Antibody side chains at the surface of F1RD40

The target is the protein with UniProt accession F1RD40, possibly just one domain of it. The site considered here combines short helical stretches, strands and loops.

Target sequence: FNISVQSGYEAISQELCVVTCLKDLTSVVDIKTSSRPAMIGSLTDGSTETFWESGDEDKNKTKSITISCVKGINASYVSVHVDNSRDIGNKVTSMIFLCGKAVEDLCRIKQIDLDSRHMGWVTSELPGGDHHVIKIELKGPENTLRVRQVKVLGWKEGESIKIAGQISASVAQQKNCEA

The binder is an antibody Fv, which starts as: VH: QVQLVQSGAEVKKPGASVKVSCKASGYTFTDYDINWVRQATGQGLEWMGWMNPYSGDTYYAQKFQGRVTMTRNTSISTAYMELSSLRSEDTAVYYCAREGWDYQYFDYWGQGTTVTVSS VL: QSVLTQPPSVSAAPGQKVTISCSGSSSNIGDNYVSWYQQLPGTAPKLLIYDNNKRPSGIPDRFSGSKSGTSATLGITGLQTGDEADYYCGTWDSSLSAGYVFGGGTKLTVL

Computed backbone of the complex, before any changes:
Amino acid sequence: FNISVQSGYEAISQELCVVTCLKDLTSVVDIKTSSRPAMIGSLTDGSTETFWESGDEDKNKTKSITISCVKGINASYVSVHVDNSRDIGNKVTSMIFLCGKAVEDLCRIKQIDLDSRHMGWVTSELPGGDHHVIKIELKGPENTLRVRQVKVLGWKEGESIKIAGQISASVAQQKNCEA
Amino acid sequence: QVQLVQSGAEVKKPGASVKVSCKASGYTFTDYDINWVRQATGQGLEWMGWMNPYSGDTYYAQKFQGRVTMTRNTSISTAYMELSSLRSEDTAVYYCAREGWDYQYFDYWGQGTTVTVSS
Amino acid sequence: QSVLTQPPSVSAAPGQKVTISCSGSSSNIGDNYVSWYQQLPGTAPKLLIYDNNKRPSGIPDRFSGSKSGTSATLGITGLQTGDEADYYCGTWDSSLSAGYVFGGGTKLTVL
């Protein structure tokens, strides 16, 4: 299992599905944005021509996308598509990925920094284990920012996708993600 | 158990200031914003602003800009709201409320602090 | 004058259903998440509904929320005398004087 989480690698999710039998779970997770929930459909419609744009109700608060999985849904990767070359006044230059069992119990997994002209997918591998909430904190130089797609890759309970080892066994040790 | 416990009732004269405290317990104080909301007798709820206990950042409702100051002491998990230049129309119950981790709702409230402004 | 408009009062008999409306604009209810709060006499408000239609732990499913366009609705079924309270909608308003706003409140009477 050797996945690069470098920004711009959009083909990773398809290759991972072939090798590990992971599935696109985006349609079965709950997605909340920190602002402008009316635009959430643009994150999941399969188009990089539409966007969610953060609203002024965020003010100085952290802008974010929160993904919640119901029982039996296990996310292994989350991918975010941004286009700083088109979204000149709405750039995303940093993403912080967090996960945990509940919104009040999230731990940071990693931070990915993006240059001012980045265009494409940004993917984070999630620690193994029984996490139900993924949060992506978004930062940029402007008051508002845009995200064009979100995808969640993982597996459903009863369709176990095990590769000789336990993906869930690595959650407790990775990135010091503690309760 | 999440709990917000506020300081006791205050009686003030016009022109004075009041500082209400809100002690948090049962959660990590610096992870959640604290909002302040007031309610005059027989009236509705009026939002005053929020304060981020981690950074100390604040945002005040326009009506209170220049008269309200929201602060905290993280070592004792306590938020404060100070309202200056008090008038009789500032007579109200003042609540602190915790904002949910994913923002824009108030999931736990203090018991309220009655502030009476009279000459 | 509340930015969010609620009926001043509603009433219904025990066991019946009631709805409470909250009317706003695109800059508040239209673009933002709506919450509902219950305030029993002499007590602090209590969260009933957040994110338009979600219930916090401990809130029974006879309480429901929905949102359509610039309006939100709180639904209460199986009315009980203990439901007599003031009910407030709340949301962020991103107009020029941006901030959190509450509706004027609705007094529910169970007859």
């Amino acid at each position: 299992f050797n996945i690069s989480v470098q920004s711009g690698y959009e083909a990773i999710s398809q290759e991972l599905c072939v090798v590990t039998c992971l599935k696109d779970l985006t349609s079965v997770v709950d997605i909340k944005t920190s602002s402008r929930p009316a635009m959430i459909g643009s994150l999941t419609d399969g188009s990089t021509e539409t966007f969610w744009e953060s609203g002024d109700e965020d003010k100085n608060k952290t802008k974010s996308i929160t993904i919640s999985c119901v029982k039996g849904i296990n996310a292994s990767y989350v991918s975010v598509h941004v286009d700083n070359s088109r979204d000149i006044g709405n750039k995303v230059t940093s993403m912080i990925f967090l996960c945990g069992k509940a919104v009040e119990d999230l731990c940071r997994i990693k931070q990915i920094d993006l240059d001012s002209r980045h265009m494409g997918w940004v993917t984070s591998e999630l620690p193994g284990g029984d996490h139900h909430v993924i949060k992506i904190e978004l930062k940029g130089p402007e008051n508002t920012l845009r995200v064009r797609q979100v995808k969640v890759l993982g597996w459903k309970e009863g369709e176990s996708i095990k590769i000789a080892g336990q993906i869930s066994a690595s959650v407790a040790q990775q990135k010091n993600c503690e309760a | 158990q999440v709990q917000l416990v506020q300081s006791g009732a205050e009686v003030k004269k016009p022109g004075a200031s009041v500082k209400v405290s809100c002690k948090a317990s049962g959660y990590t104080f610096t992870d959640y914003d604290i909002n302040w909301v007031r309610q005059a007798t027989g009236q509705g709820l009026e939002w005053m602003g929020w304060m981020n206990p981690y950074s100390g950042d604040t945002y005040y409702a326009q009506k209170f800009q220049g008269r309200v100051t929201m602060t905290r002491n993280t070592s004792i998990s306590t938020a404060y709201m100070e309202l200056s230049s008090l008038r009789s129309e500032d007579t109200a119950v003042y609540y602190c409320a915790r904002e949910g981790w994913d923002y824009q709702y108030f999931d736990y409230w203090g018991q309220g602090t009655t502030v009476t402004v009279s000459s | 004058q509340s930015v969010l408009t609620q009926p001043p009062s509603v009433s219904a008999a025990p066991g019946q259903k009631v709805t409470i409306s909250c009317s706003g604009s695109s800059s508040n209810i239209g673009d933002n998440y709506v919450s509902w709060y219950q305030q029993l006499p002499g007590t602090a408000p209590k969260l009933l509904i957040y994110d338009n239609n979600k219930r916090p732990s401990g809130i029974p499913d006879r309480f429901s929320g929905s949102k359509s366009g610039t309006s939100a609705t709180l639904g209460i079924t199986g009315l009980q005398t203990g439901d007599e309270a003031d009910y407030y909608c709340g949301t962020w308003d991103s107009s020029l004087s941006a901030g959190y706003v509450f509706g004027g409140g609705t007094k529910l009477t169970v007859l």

Numbering runs sequentially along each chain. Antibody residues are marked heavy or light, and unmarked residues belong to the target. The template is the best design so far, on which each trial builds. All structures and binding effects are computed rather than measured, and may be mistaken.

1. The first trial puts tyrosine in place of heavy Trp101 and tryptophan in place of heavy Tyr103, both in CDR-H3. Their original contacts are unknown, because the starting antibody cannot be placed reliably on the target. The exchange is predicted to be tolerated, without gain. Placement remains uncertain, and the template stays.

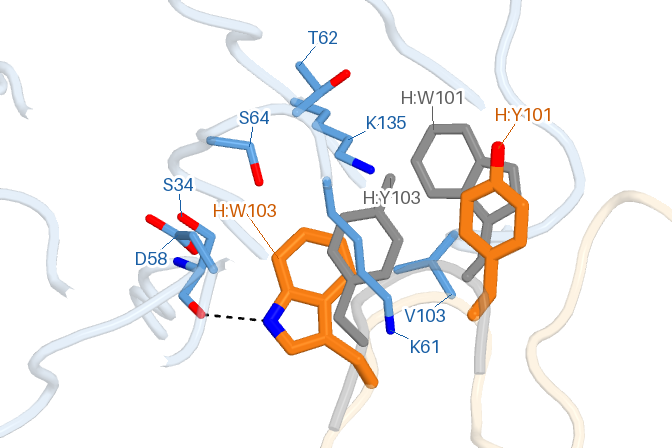
Tyrosine in place of heavy Trp101 and tryptophan in place of heavy Tyr103, with old side chains gray, new ones orange, and target residues including Ser34, Lys61 and Val103 blue. Only one of the repeated predictions is pictured each time, with dashes for its possible hydrogen bonds; the text counts only contacts that most of the models share.

2. Next come asparagine in place of heavy Gln104 (CDR-H3) and glutamate in place of light Gly30 (CDR-L1), again with no reliable prior contacts. The pair is predicted to be strongly advantageous and becomes the template. The antibody now has a defined position: heavy Asn104 rests against Glu57 and hydrogen-bonds to it, while light Glu30 grazes Ala38. The shorter amide may fit better beside Glu57, though neither change is tested alone.

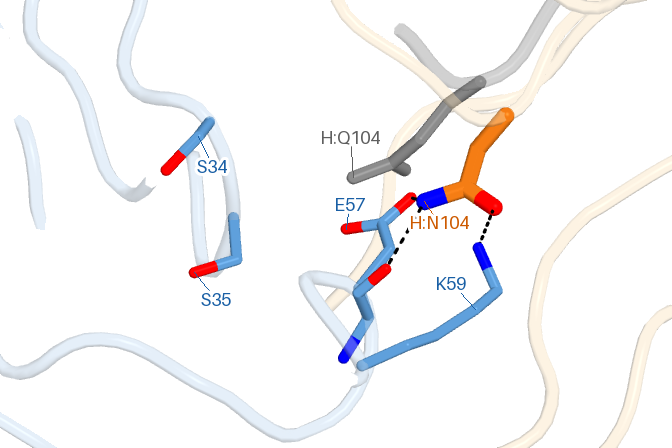
Asparagine in place of heavy Gln104, with target Ser34, Ser35, Glu57 and Lys59.

3. Aspartate goes in place of heavy Tyr54, a CDR-H2 residue with no lasting target contact. This is predicted to be tolerated but brings no benefit, so it is dropped. Aspartate makes no lasting contact either, which probably explains the indifference despite some shifts elsewhere.

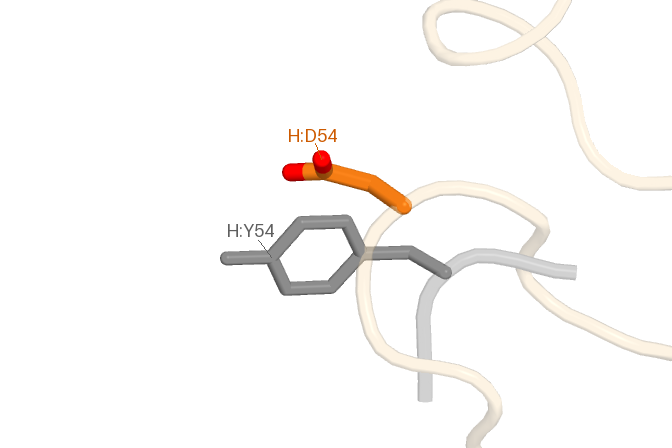
Aspartate in place of heavy Tyr54, with no target residue near enough to draw.

4. This trial combines asparagine in place of heavy Tyr54, tryptophan in place of heavy Tyr105 (CDR-H3) and glycine in place of light Glu30. Heavy Tyr105 brushes target Lys32, and light Glu30 grazes Ala38. The combination is predicted to be damaging, and the template stands. Contacts at the changed positions stay the same and offer no explanation. The cost may be indirect: among other gains and losses, heavy Glu99 gives up its salt bridge to Lys61.

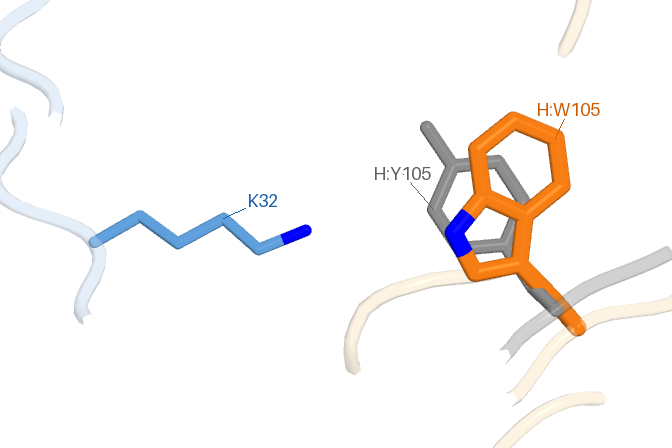
Tryptophan in place of heavy Tyr105, with target Lys32.

5. Glycine in place of light Glu30, beside Ala38, now accompanies arginine in place of heavy Thr28 (CDR-H1) and aspartate in place of light Ser97 (CDR-L3), both out of steady contact. Predicted to be damaging, the set is discarded. Neither new charge finds a target partner, and the glycine still grazes Ala38. Heavy Trp101 trades its backbone bond with Val103 for packing against Thr66 and Lys135, but so it does in trial 3, leaving the cause unclear.

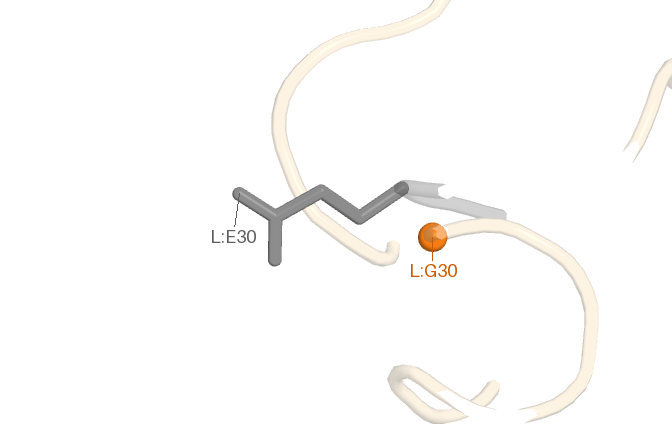
Glycine in place of light Glu30, with no target residue within drawing range.

6. CDR-L1 receives glycine in place of light Glu30, lysine in place of light Asn32 and histidine in place of light Ser35. The first old residue grazes Ala38, the second lies against Glu57, and the third has no steady target contact. Together the changes are predicted to be advantageous, and all enter the template. Light Lys32 forms salt bridges with Asp56 and Glu57, and light Asp31 and heavy Asp33 gain bridges to Arg36 and Lys59, respectively. Contacts at the other changed positions are unaltered. Pairing with the acidic patch is the likeliest benefit, apparently outweighing the lysine's closeness to positive Arg36.

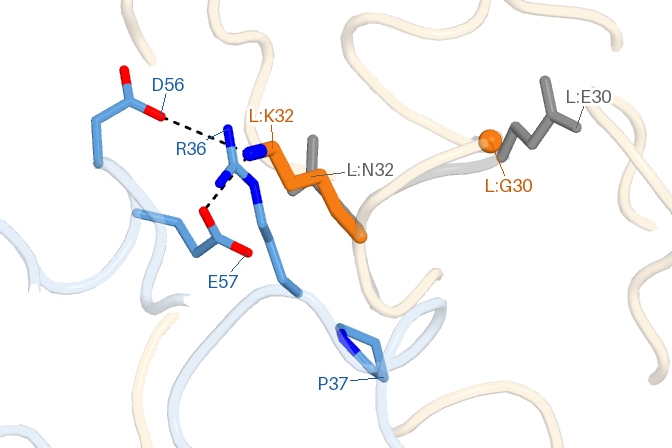
Lysine in place of light Asn32 and glycine in place of light Glu30, with target Arg36, Pro37, Asp56 and Glu57.

7. Here histidine goes in place of heavy Tyr105, which brushes target Lys32, with asparagine in place of light Lys32, the partner of Asp56 and Glu57, and serine in place of noncontacting light His35. The result is predicted to be damaging and is not kept. Heavy His105 makes no steady contact, while light Asn32 still lies against Glu57. A neutral amide cannot sustain the salt bridges, which plausibly accounts for the decline.

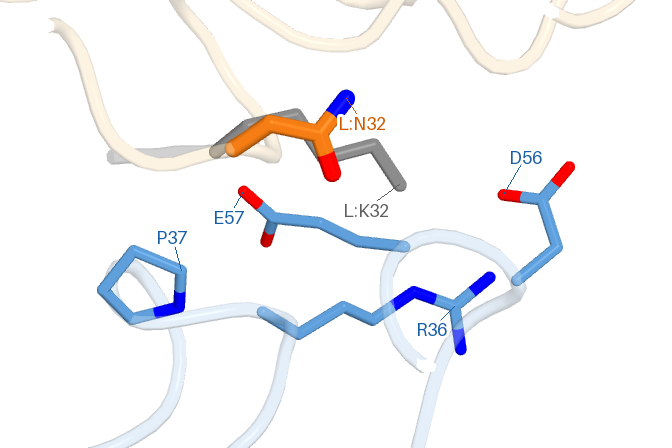
Asparagine in place of light Lys32, with target Arg36, Pro37, Asp56 and Glu57.

8. The heavy chain takes threonine in place of heavy Trp50 (CDR-H2), which rests on Lys59; tyrosine in place of heavy Trp101, which hydrogen-bonds to the Val103 backbone; and serine in place of heavy Asn104, now only skimming Ser34, Glu57 and Lys59. Tyrosine also goes in place of light Asp31, the partner of Arg36. This is predicted to be severely damaging, so the template holds. Heavy Thr50 and heavy Tyr101 still reach Lys59 and Val103, but the backbone bond disappears and heavy Ser104 loses contact. Light Tyr31 leans on Ala38 with no bridge to Arg36. Several lost polar interactions probably add up.

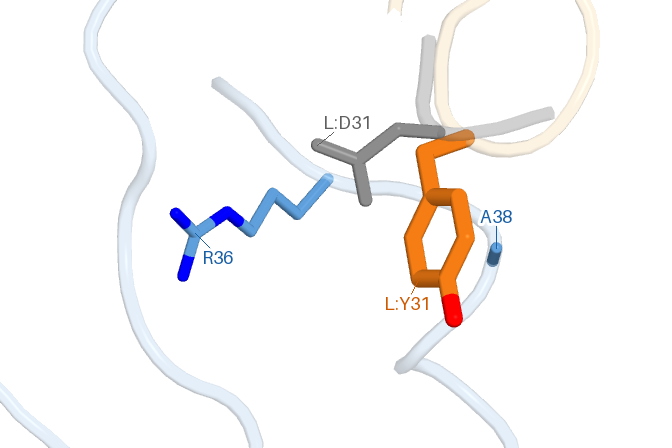
Tyrosine in place of light Asp31, with target Arg36 and Ala38.

9. Tryptophan in place of heavy Tyr59 (CDR-H2) joins asparagine in place of light Lys32 and serine in place of light His35. Of the old residues, only the lysine engages the target, chiefly at Asp56 and Glu57. The trial is predicted to be damaging and is set aside. The larger ring finds no steady partner, and the CDR-L1 bridges to Asp56, Glu57 and Arg36 vanish, again suggesting that charge pairing matters.

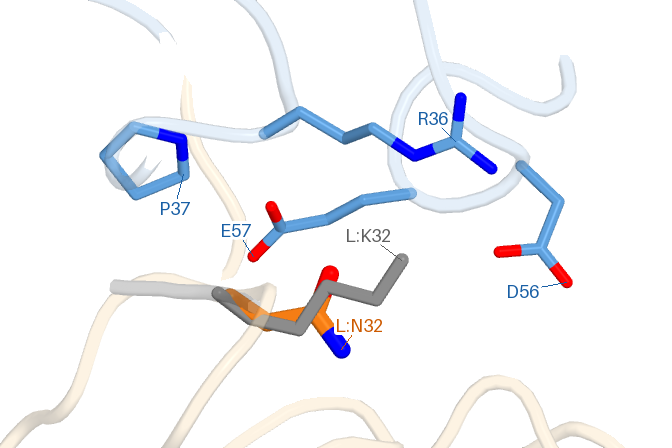
Target Arg36, Pro37, Asp56 and Glu57 around asparagine in place of light Lys32.

10. The same asparagine in place of salt-bridging light Lys32 and serine in place of light His35 come with tyrosine in place of light Leu96, a noncontacting CDR-L3 residue. This version is predicted to be severely damaging, leaving the template as it is. The same CDR-L1 bridges disappear, and the tyrosine gains no steady contact. The contacts do not explain why the loss is larger.

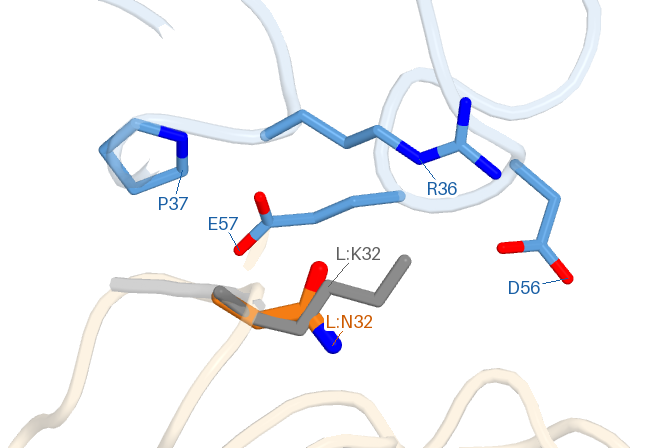
Asparagine in place of light Lys32, beside target Arg36, Pro37, Asp56 and Glu57.

11. Histidine goes in place of heavy Asn35 (CDR-H1), proline in place of heavy Asn104 and valine in place of light Tyr100 (CDR-L3). Only heavy Asn104 reaches the target, skimming Ser34, Glu57 and Lys59. The changes are predicted to be tolerated, with no clear advance, and are not adopted. Heavy Pro104 and heavy Tyr103 settle against Glu57, the tyrosine adding a hydrogen bond. Lost packing at Lys61 and a lost bond to Val103 may cancel those gains.

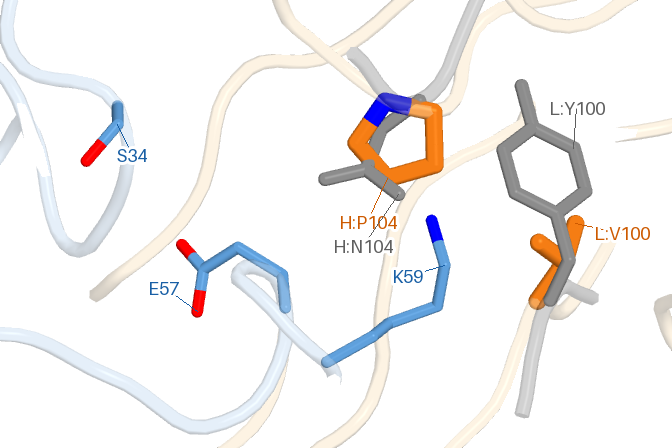
Proline in place of heavy Asn104 and valine in place of light Tyr100, with target Ser34, Glu57 and Lys59.

12. Histidine in place of heavy Asn35 and proline in place of heavy Asn104 return, with serine in place of heavy Asp31 (CDR-H1), phenylalanine in place of heavy Trp101 and isoleucine in place of light Tyr100. Among these last three, only the tryptophan contacts the target, at Val103. The set is predicted to be strongly advantageous and becomes the template. Heavy Phe101 nestles among Thr66, Val103, Leu106 and Lys135, and its backbone hydrogen-bonds to target Lys32. Heavy Asp102 gains a bond to Ser64, and the Glu57 contacts of trial 11 reappear. Comparison with that trial suggests the smaller, nonpolar ring suits this patch, although the serine and isoleucine could contribute.

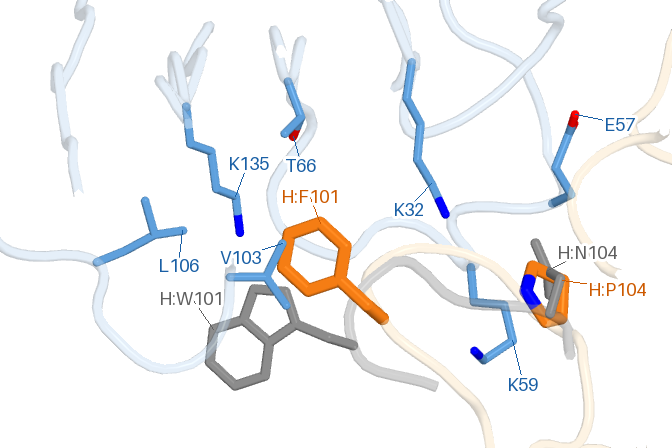
Phenylalanine in place of heavy Trp101 and proline in place of heavy Asn104, with target residues including Glu57, Thr66, Val103, Leu106 and Lys135.

13. CDR-L3 receives alanine in place of light Gly90 and valine in place of light Ile100, neither in steady target contact. The pair is predicted to be tolerated, and the template is retained. No contacts change, so these positions seem to accommodate small differences in size.

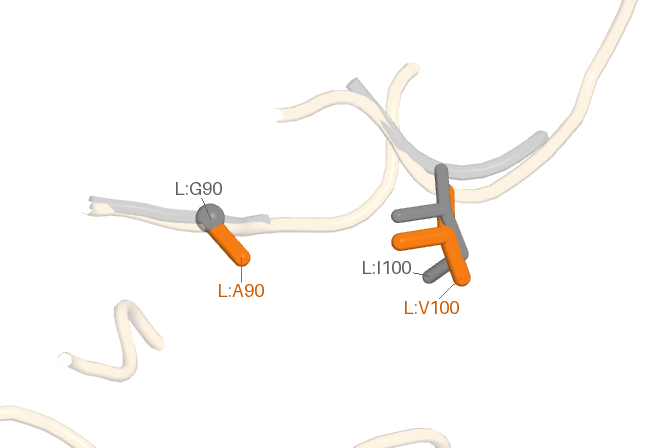
Alanine in place of light Gly90 and valine in place of light Ile100, with no target residue close enough to show.

14. Tyrosine goes in place of heavy Phe101, at the Val103 patch, and in place of light Asp31, which pairs with Arg36. Arginine goes in place of light Trp92 (CDR-L3), which covers Asp56, Glu57 and Lys59 and hydrogen-bonds to Asp56. Predicted to be severely damaging, the trio is rejected. The antibody can no longer be placed reliably, so new contacts are unknown. Disturbing several anchors at once is a plausible cause.

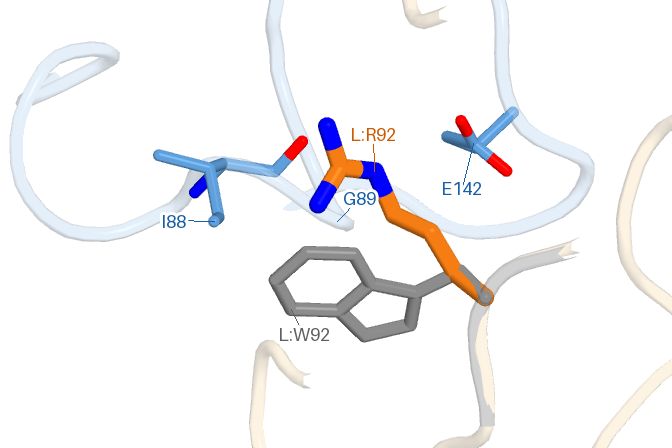
Arginine in place of light Trp92, with the old binder laid onto the new pose and target Ile88, Gly89 and Glu142 drawn.

The best design is that of trial 12, which also carries the CDR-L1 of trial 6. It has a confidently modelled interface and is predicted to be far better than the start.

Final sequence: VH: QVQLVQSGAEVKKPGASVKVSCKASGYTFTSYDIHWVRQATGQGLEWMGWMNPYSGDTYYAQKFQGRVTMTRNTSISTAYMELSSLRSEDTAVYYCAREGFDYPYFDYWGQGTTVTVSS VL: QSVLTQPPSVSAAPGQKVTISCSGSSSNIGDKYVHWYQQLPGTAPKLLIYDNNKRPSGIPDRFSGSKSGTSATLGITGLQTGDEADYYCGTWDSSLSAGIVFGGGTKLTVL

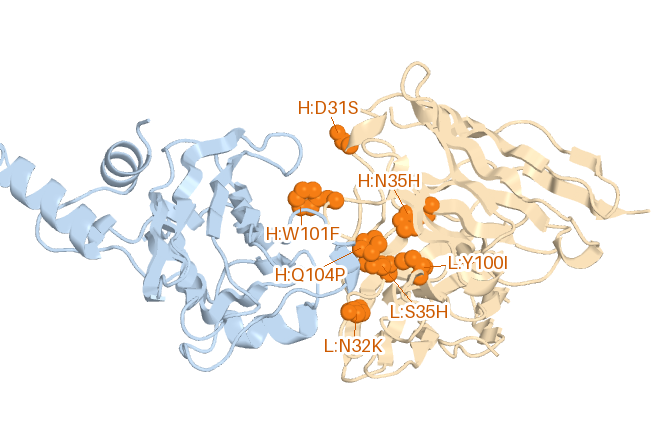
The whole final complex, with the target pale blue, the binder pale orange and side chains that differ from the start as orange spheres.

The predictions favor a binder that answers this target's charges locally. Acidic side chains meet its basic ones: heavy Asp33 and heavy Glu99 at Lys59, heavy Asp33 also at Lys61, heavy Asp102 at Lys135, light Asp31 at Arg36, and light Asp51 at target Lys32. Conversely, light Lys32 meets Asp56 and Glu57, and light Lys54 meets Asp30.

They also favor a compact, nonpolar ring at heavy position 101, with heavy Tyr103, heavy Pro104 and light Trp92 gathered around Glu57, heavy Trp50 against Lys59, and light Tyr33 against Pro37. These preferences are inferred from grouped changes and modelled contacts. The moves to avoid are neutralizing light Lys32 or light Asp31 and replacing several aromatic anchors together. Adding bulk or charge at noncontacting positions such as heavy 28, 54 and 59 or light 96 and 97 shows no predicted benefit.